# Mutating a nanobody against an ImmA/IrrE family metallo-endopeptidase

The target is an ImmA/IrrE family metallo-endopeptidase from the Terrabacteria group, possibly a single domain of it.

Target sequence: MFGIVLQPASILEHMFDVEDFACSLGIKVVESSKARFGYFCRDTGTIVVPTGVPARLRRSMIAHELGHAVYGHTVSDAKSERQADEYAARLLITEKEYRRAETMFGQDVDTLAYELNVTPSLIIAWREQFSETRCQ

Starting nanobody, numbered sequentially along the chain: QVQLQESGGGLVQAGGSLRLSCAASGRTDDIFAMAWFRQTPGKEREFVAAILVGSGITLYADSVKGRLTISRGNAKNTVSLQMNVLKPDDTAVYYCAAISPPFGRARYYWGQGTQVTVSS

Modelled complex:
């Protein structure tokens, strides 16, 4: 299965399947009742997420752990977590989707997170990666 | 624009080996992964192996683990697929792929494919 799914133009339909995308690269996604948070196991190429988390958190966790895999992070520090969040934000939110959501619903972080089907931290990461560009 | 040039396919007897190579050119600084897929007639294209360019992590389909090895080639933006202990079931067209941003709508670039035929 290819990692790209054609998305409708509506921001209310978040059809990108991050788990399918991970699988298209040979990365496994599993759930564990013993996990308290998401992590990436380099030795097995596996993303582990806790059972029972809401879909918004689950997709955000998977995208975040893909960021760790892509960058090769071996420690969790402020820089690596920021890089993983920036990767996840770019993966899950296109500029077109973000601009439409801001236009329709305003700039409140929690509102945008709900409408774009991500965690609030990814809205913050989205904004931070573009704040310098907007000032120029 | 990423162009991919594949080489190394051919006919080999079962138990033999081949090495496939793929070189990417063009706007390659955005490539985050390079991969090999294969396709037999009447079936969908199937993932074989990938390497994440930044981290160097390699990933494999279960059906090929231990026999096929993806690695960076000697030249910049080149990957190789070392294929050992080949079986008739490995007969397929092998496609190189490069994957680039935007990641949510990741762009796949494909080579033309190279035929690998494994005879009994």
């Amino acid at each position: 299965m290819f990692g790209i799914v054609l998305q409708p133009a509506s921001i209310l339909e978040h059809m990108f399947d991050v788990e399918d995308f991970a699988c298209s690269l040979g990365i496994k996604v599993v759930e564990s009742s013993k996990a308290r948070f998401g992590y990436f196991c380099r030795d097995t190429g596996t993303i582990v997420v806790p059972t029972g988390v809401p879909a918004r958190l689950r997709r955000s966790m998977i995208a975040h752990e893909l960021g760790h895999a892509v960058y090769g992070h071996t420690v969790s520090d402020a820089k690596s977590e920021r890089q993983a969040d920036e990767y996840a934000a770019r993966l899950l939110i296109t500029e077109k989707e973000y601009r439409r959501a801001e236009t329709m619903f305003g700039q409140d972080v929690d509102t945008l997170a709900y409408e774009l089907n991500v965690t609030p931290s990814l809205i913050i990461a989205w904004r931070e990666q573009f704040s310098e560009t907007r000032c120029q | 624009q990423v162009q991919l040039q594949e080489s190394g396919g051919g006919l080999v007897q079962a138990g033999g080996s081949l090495r496939l190579s793929c070189a990417a050119s063009g706007r390659t600084d955005d490539i985050f992964a390079m991969a090999w897929f294969r396709q037999t007639p009447g079936k969908e294209r199937e993932f074989v192996a990938a390497i994440l360019v930044g981290s160097g992590i390699t990933l494999y389909a279960d059906s090929v683990k231990g026999r096929l090895t993806i690695s960076r080639g000697n030249a910049k933006n080149t990957v190789s697929l070392q294929m050992n202990v080949l079986k008739p079931d490995d007969t397929a067209v092998y496609y190189c792929a490069a994957i680039s941003p935007p990641f949510g709508r990741a762009r796949y670039y494909w080579g033309q494919g190279t035929q690998v035929t494994v005879s009994s």

All the structures and binding outcomes below were predicted by a computer model, and none was measured.

## Variant 1: I57->S

The mutation I57->S, in the binder's CDR2, made predicted affinity far lower. In the starting design, I57 lay against the target's F40, R42 and A69. With serine there, the model could no longer place the nanobody reliably. Serine is short and polar, so it probably could not replace the greasy surface that isoleucine offered to those residues. The starting design remained the template, the design on which the next mutation was made.

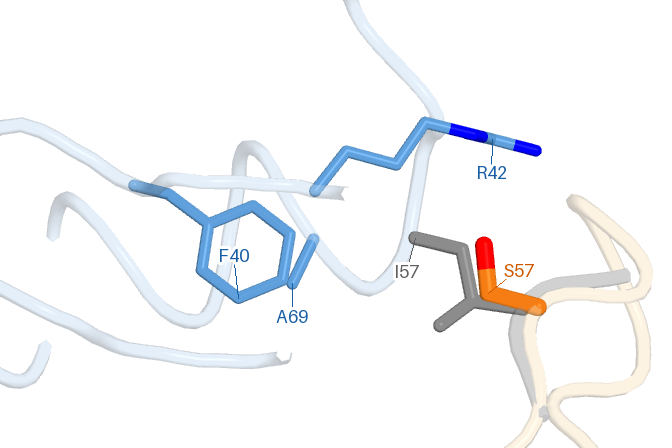
I57->S laid onto the earlier pose near target F40, R42 and A69, with the old side chain in gray, the new one in orange and target residues in blue. Throughout, dashed lines are the polar contacts of just the one model drawn; the text follows the consensus of the predictions, so the two can differ.

## Variant 2: F32->Q

With F32->Q in CDR1, computed binding went up. The phenylalanine had touched target F21, L25 and V70. Glutamine kept V70, gave up F21 and L25, and reached Y87, to which it made a hydrogen bond. Elsewhere, binder Y108 settled against target S24, while binder R105 lost its salt bridge to E97.

A slimmer side chain with a polar tip may suit this spot, where nonpolar V70 sits near a tyrosine hydroxyl. This variant became the template.

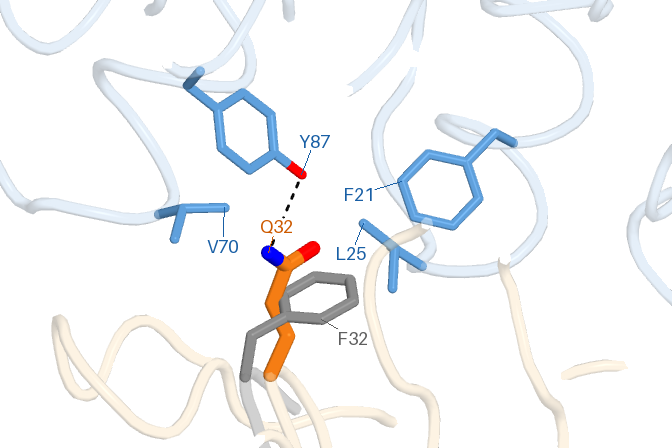
F32->Q with target F21, L25, V70 and Y87.

## Variant 3: A50->E/S55->N/L59->V

The CDR2 combination A50->E/S55->N/L59->V was predicted to be severely damaging. In the template, A50 grazed target L25, L59 rested on G26 and I27, and S55 hydrogen-bonded to the backbone of A69 while its own backbone bonded to that of V70.

No dependable binding mode emerged for the variant. A charge beside L25, a bulkier residue at 55 and a shorter one at 59 were all plausible causes, but their effects could not be separated. All three were discarded.

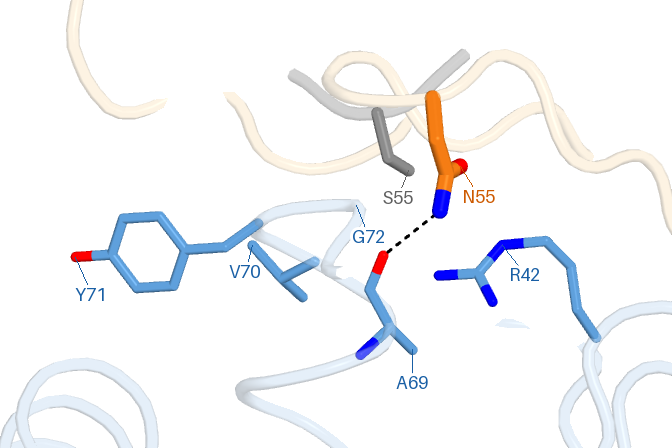
S55->N with target R42, A69, V70, Y71 and G72.

## Variant 4: L59->F

Predicted affinity was lower for L59->F. The phenylalanine kept leucine's partners on the target, G26 and I27, and added L25 and G45. In CDR3, binder P102 also met target F16, and R107 met F21.

The added contacts did not explain the decline, though a rigid ring may fit this surface less comfortably than leucine. The template kept L59.

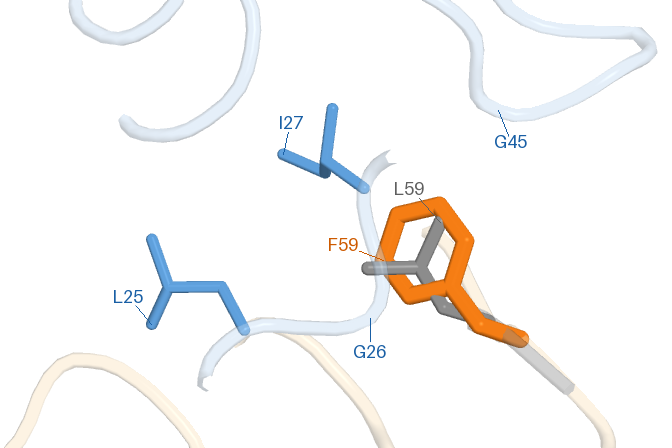
L59->F with target L25, G26, I27 and G45.

## Variant 5: Q32->P/A33->R/R105->K

Computed binding fell sharply with Q32->P/A33->R/R105->K, and the modelled complex became too uncertain to read. Beforehand, Q32 had engaged target V70 and Y87, A33 had only brushed L25, and R105 had held no consistent contact.

Proline cannot make glutamine's side-chain hydrogen bond and may have bent CDR1, while arginine brought bulk and charge next to a leucine. Either seemed a likelier culprit than the conservative lysine, but the variant could not settle that. The template was unchanged.

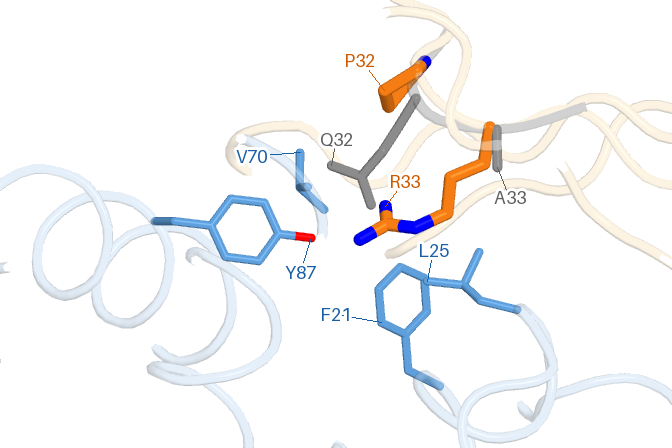
Q32->P and A33->R laid onto the earlier pose, with target F21, L25, V70 and Y87.

## Variant 6: G104->D

G104->D, in CDR3, was predicted to be tolerated, with binding about the same. The glycine had been just within reach of target T94, and the aspartate found no lasting partner. This part of the loop apparently had room for an acidic side chain but nothing to offer it in return. The mutation was not carried forward.

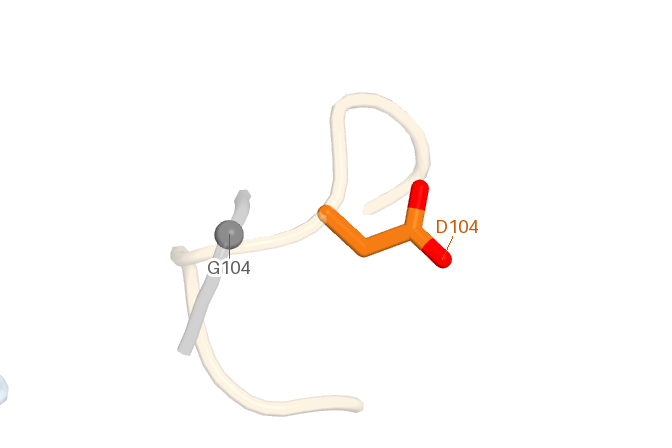
G104->D with the old binder laid onto the new pose and no target residue close enough to be drawn.

## Variant 7: S55->D

S55->D gave a much lower predicted affinity. The template's serine was hydrogen-bonded to the target backbone at A69 and V70, whereas the aspartate variant could not be docked with any certainty.

A serine hydroxyl can donate a hydrogen bond to a backbone carbonyl. Aspartate is larger, normally cannot donate, and would bring a negative charge toward those oxygens. Since asparagine had also appeared in a variant that fared badly, a small hydroxyl seemed the best match here. S55 stayed.

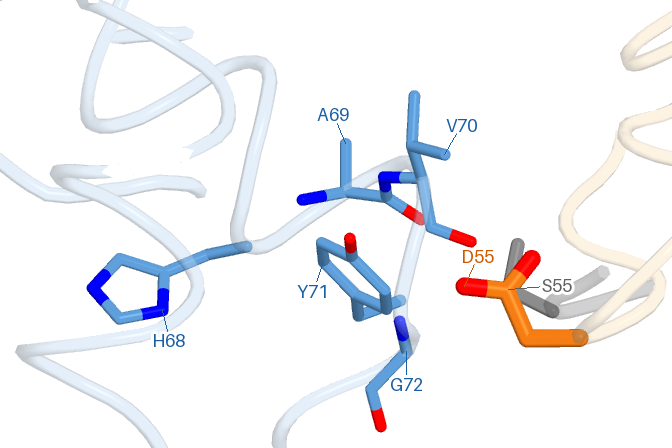
S55->D laid onto the earlier pose, with target H68, A69, V70, Y71 and G72.

## Variant 8: P101->V

The CDR3 mutation P101->V was predicted to be advantageous. Proline had made only glancing contact with target Y87. Valine nestled against Y87, R90 and L91, and its backbone formed a hydrogen bond with R90.

The branched side chain probably covered this helical surface better, and removing the proline ring may have freed the loop to approach it. The new template carried both Q32 and V101.

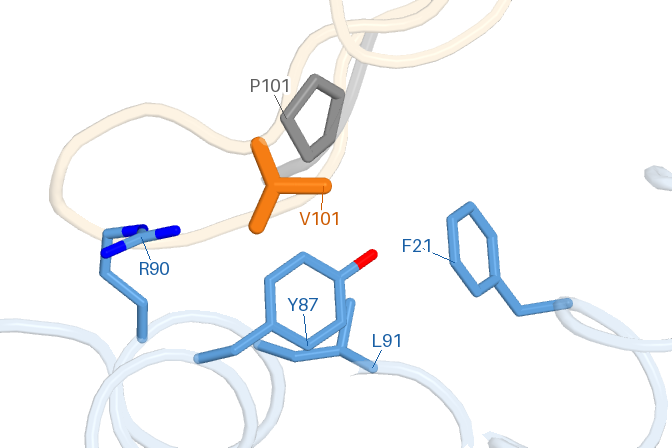
P101->V with target F21, Y87, R90 and L91.

## Variant 9: A33->I/F103->Y/Y108->K

For A33->I/F103->Y/Y108->K, computed binding dropped steeply. I33 pressed more fully on target L25 than alanine had, and Y103 lay against R90 and Q129 instead of phenylalanine's partner, F130. K108 made no stable contact, where tyrosine had touched F21 and hydrogen-bonded to S24. Binder F47 also lost target S24, and L59 lost G26.

Losing the ring at 108 was a plausible cost, as was crowding at 33, but no single mutation could be blamed. None was kept.

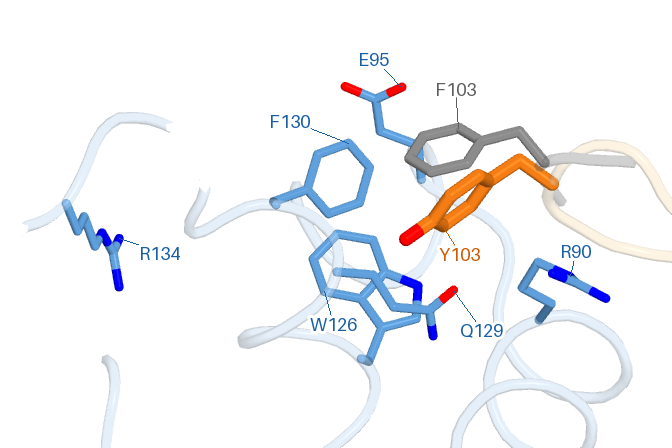
F103->Y with target R90, E95, W126, Q129, F130 and R134.

## Variant 10: L52->I

L52->I, in CDR2, lowered predicted affinity. Isoleucine retained leucine's contact with target A69 and added V70, and binder R105 gained a hydrogen bond to the backbone of H14. However, binder Q32 came away from V70, and V101 no longer leaned on R90.

The two isomers are similarly hydrophobic, so shape was the likely issue. Isoleucine branches closer to the backbone and may have nudged neighboring loops out of position. The template retained leucine.

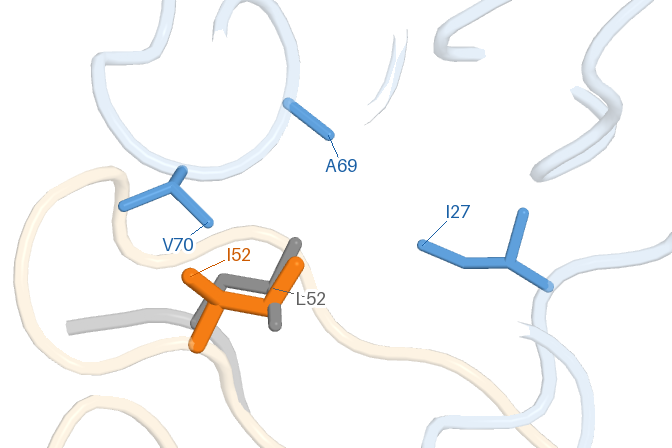
L52->I with target I27, A69 and V70.

## Variant 11: G54->I

Predicted affinity was higher with G54->I. This CDR2 glycine had merely skimmed target V70 and Y71, and isoleucine made solid contact with both. The gain probably came from covering nonpolar surface that a residue with no side chain had left open. I54 joined Q32 and V101 in the template.

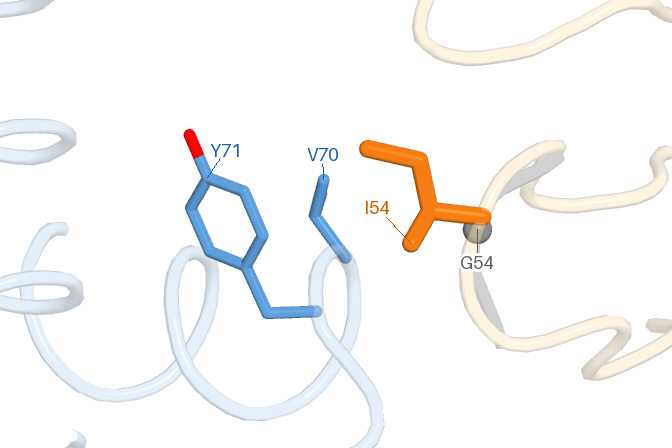
G54->I with target V70 and Y71.

## Variant 12: Q32->N

Q32->N left computed binding essentially level. In the current template, glutamine touched target V70 and Y87 but no longer showed its earlier hydrogen bond. The shorter asparagine reached only V70, while binder F103 picked up W126.

Contact with Y87 from this position therefore looked dispensable. Glutamine's earlier advantage may have owed as much to removing the phenylalanine ring as to any particular bond. The template kept Q32.

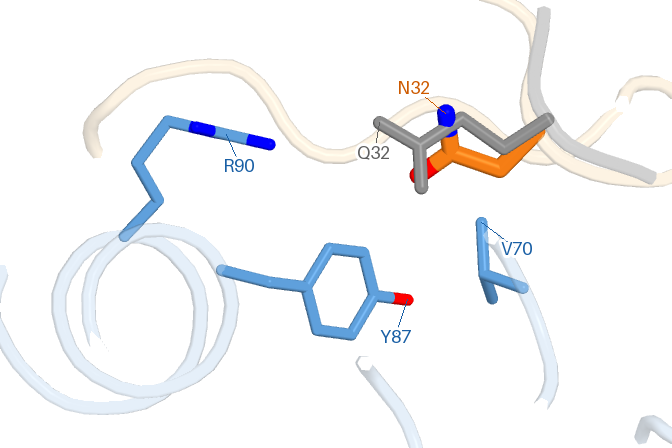
Q32->N with target V70, Y87 and R90.

## Variant 13: G104->E/R105->G/Y108->F

Computed binding rose with the CDR3 combination G104->E/R105->G/Y108->F. By this stage, R105 had been touching target F16 and T94, hydrogen-bonding to the backbone of L91 and L92, and forming a salt bridge with E97. Glycine gave up all of this except a faint touch on T94. E104 sat near the like-charged E95, where glycine had grazed R90, I93 and T94. F108 kept tyrosine's contacts with F21 and S24, minus the hydrogen bond.

The gains appeared at unmutated binder residues. F103 formed a backbone-to-backbone hydrogen bond with target E95 and reached W126, and framework residue F37 met S24. A more flexible loop may have let F103 seat better, although no mutation could be credited alone. All three entered the template.

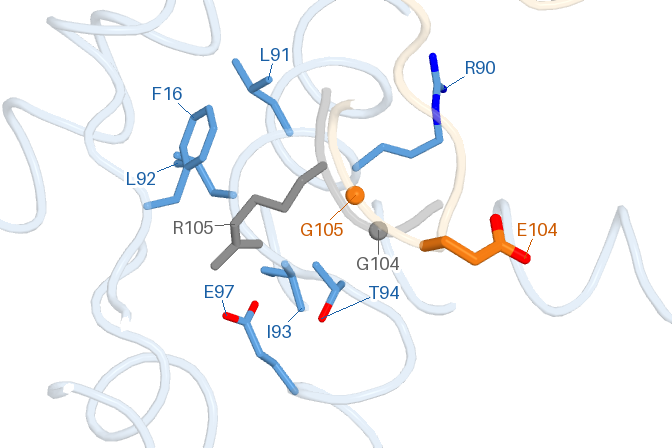
R105->G and G104->E with target F16, R90, L91, L92, I93, T94 and E97.

## Variant 14: L52->V

L52->V was predicted to be damaging. Valine touched target V70 in place of A69, while binder F47 lost S24 and A50 lost L25. Like isoleucine, valine branches near the backbone, and both changes cost contacts elsewhere. That suggested leucine's shape helped the surrounding residues sit properly, and L52 was retained.

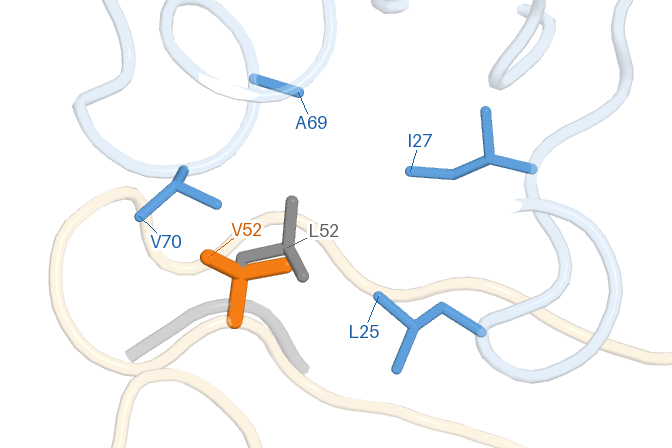
L52->V with target L25, I27, A69 and V70.

## Variant 15: A106->V

Predicted affinity hardly moved with A106->V in CDR3. Alanine and valine both rested against target F16 and F21. The site seemed able to hold a slightly larger nonpolar group, but the extra methyls found no new partner. Alanine stayed in the template.

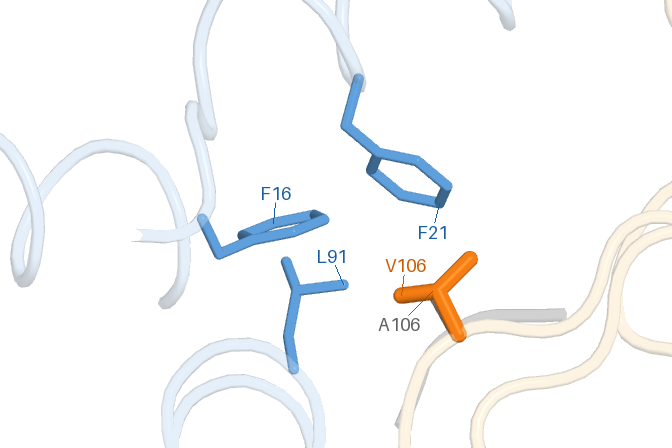
A106->V with target F16, F21 and L91.

## Variant 16: G105->Y

With G105->Y, computed binding went down. Tyrosine only brushed target R90, much as glycine had brushed T94. Meanwhile, binder F103 lost both W126 and its backbone hydrogen bond to E95, and A50 lost L25.

Those same F103 contacts had appeared when glycine arrived, which supported the idea that a small, flexible residue at 105 helped the loop settle. The tyrosine was dropped.

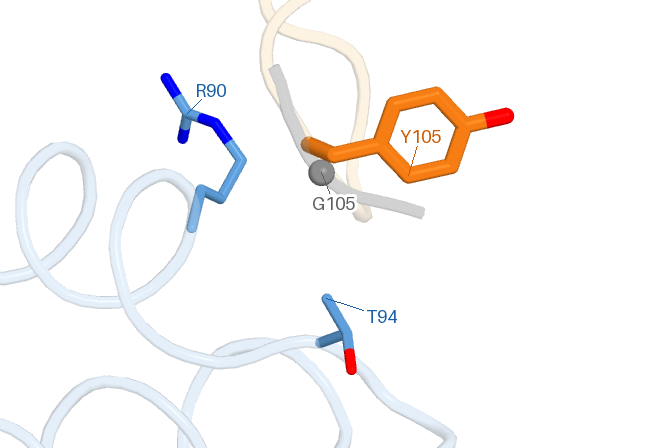
G105->Y with target R90 and T94.

## Variant 17: L52->E

Predicted affinity was far lower after L52->E. Leucine had sat against target A69, and with glutamate the model found no convincing arrangement of the complex. Burying a charge in such nonpolar surroundings is usually costly, which could explain why this was more harmful than isoleucine or valine. The template again kept L52.

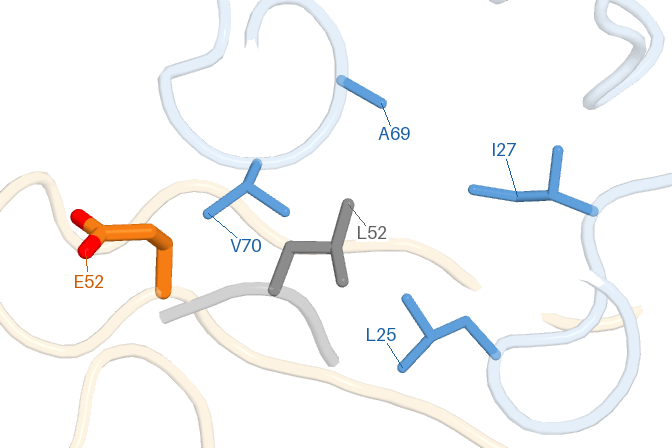
L52->E with target L25, I27, A69 and V70.

## Variant 18: A33->L

A33->L, in CDR1, reduced computed binding. Leucine turned alanine's light touch on target L25 into a full contact, but binder F37 lost S24, A50 lost L25 and L59 lost G26.

The larger side chain may have acted as a wedge, holding nearby residues off the target. That would also fit the poor results of the combinations containing R33 and I33. The mutation was not adopted.

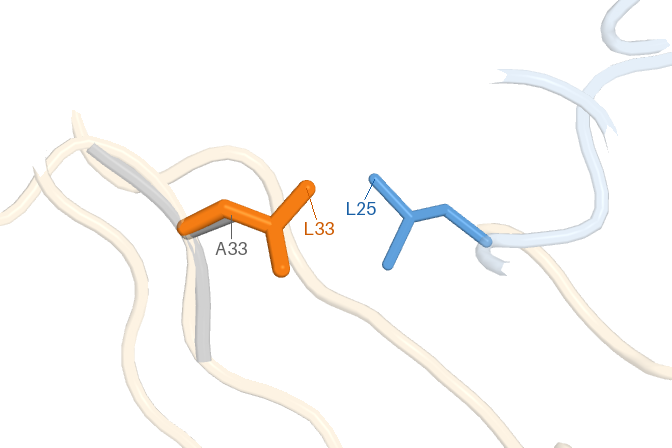
A33->L with target L25.

## The final design

The best design was variant 13, carrying F32->Q/G54->I/P101->V/G104->E/R105->G/Y108->F. Its predicted affinity was far higher than that of the starting nanobody, and its interface was modelled with confidence.

Final sequence: QVQLQESGGGLVQAGGSLRLSCAASGRTDDIQAMAWFRQTPGKEREFVAAILVISGITLYADSVKGRLTISRGNAKNTVSLQMNVLKPDDTAVYYCAAISVPFEGARFYWGQGTQVTVSS

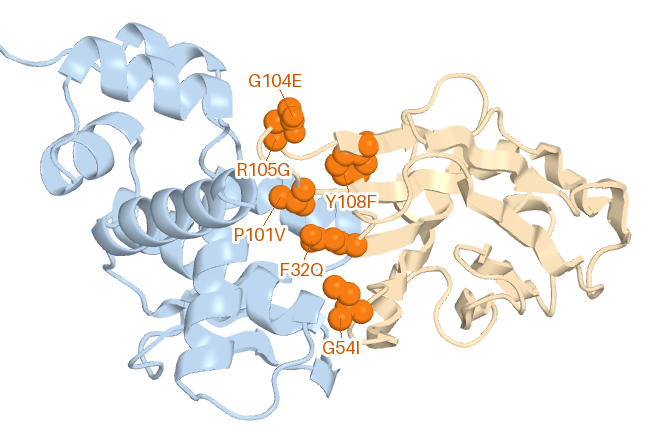
The whole final complex, with the target in pale blue, the binder in pale orange and the side chains that differ from the start as orange spheres.

## What this target wants from a binder

The predictions favored a largely nonpolar interface supported by hydrogen bonds to the target's backbone. In CDR2, that meant leucine at 52 against target A69, isoleucine at 54 against V70 and Y71, and isoleucine at 57 against F40, R42 and A69. Serine at 55 bonded to the backbone of A69 and V70, and leucine at 59 covered G26 and I27. In CDR1, an amide at 32 and a small residue at 33 did best.

In CDR3, the model preferred valine at 101 against target Y87, R90 and L91. Glycine at 105 appeared to help F103 reach W126 and the backbone of E95. Alanine or valine suited 106, beside F16 and F21, and the better designs all kept an aromatic ring at 108 near S24. Binder F37, F47, A50 and I99 completed the contact with target F21 to G26, and D62 formed a salt bridge with K28, though none of these was tested alone.

The predictions argued against acidic residues at 52 or 55, branching near the backbone at 52, serine at 57, phenylalanine at 59, tyrosine at 105 and added bulk at 33. Larger side chains were favored where they covered open surface, and disfavored where their new contacts came at the expense of their neighbors'.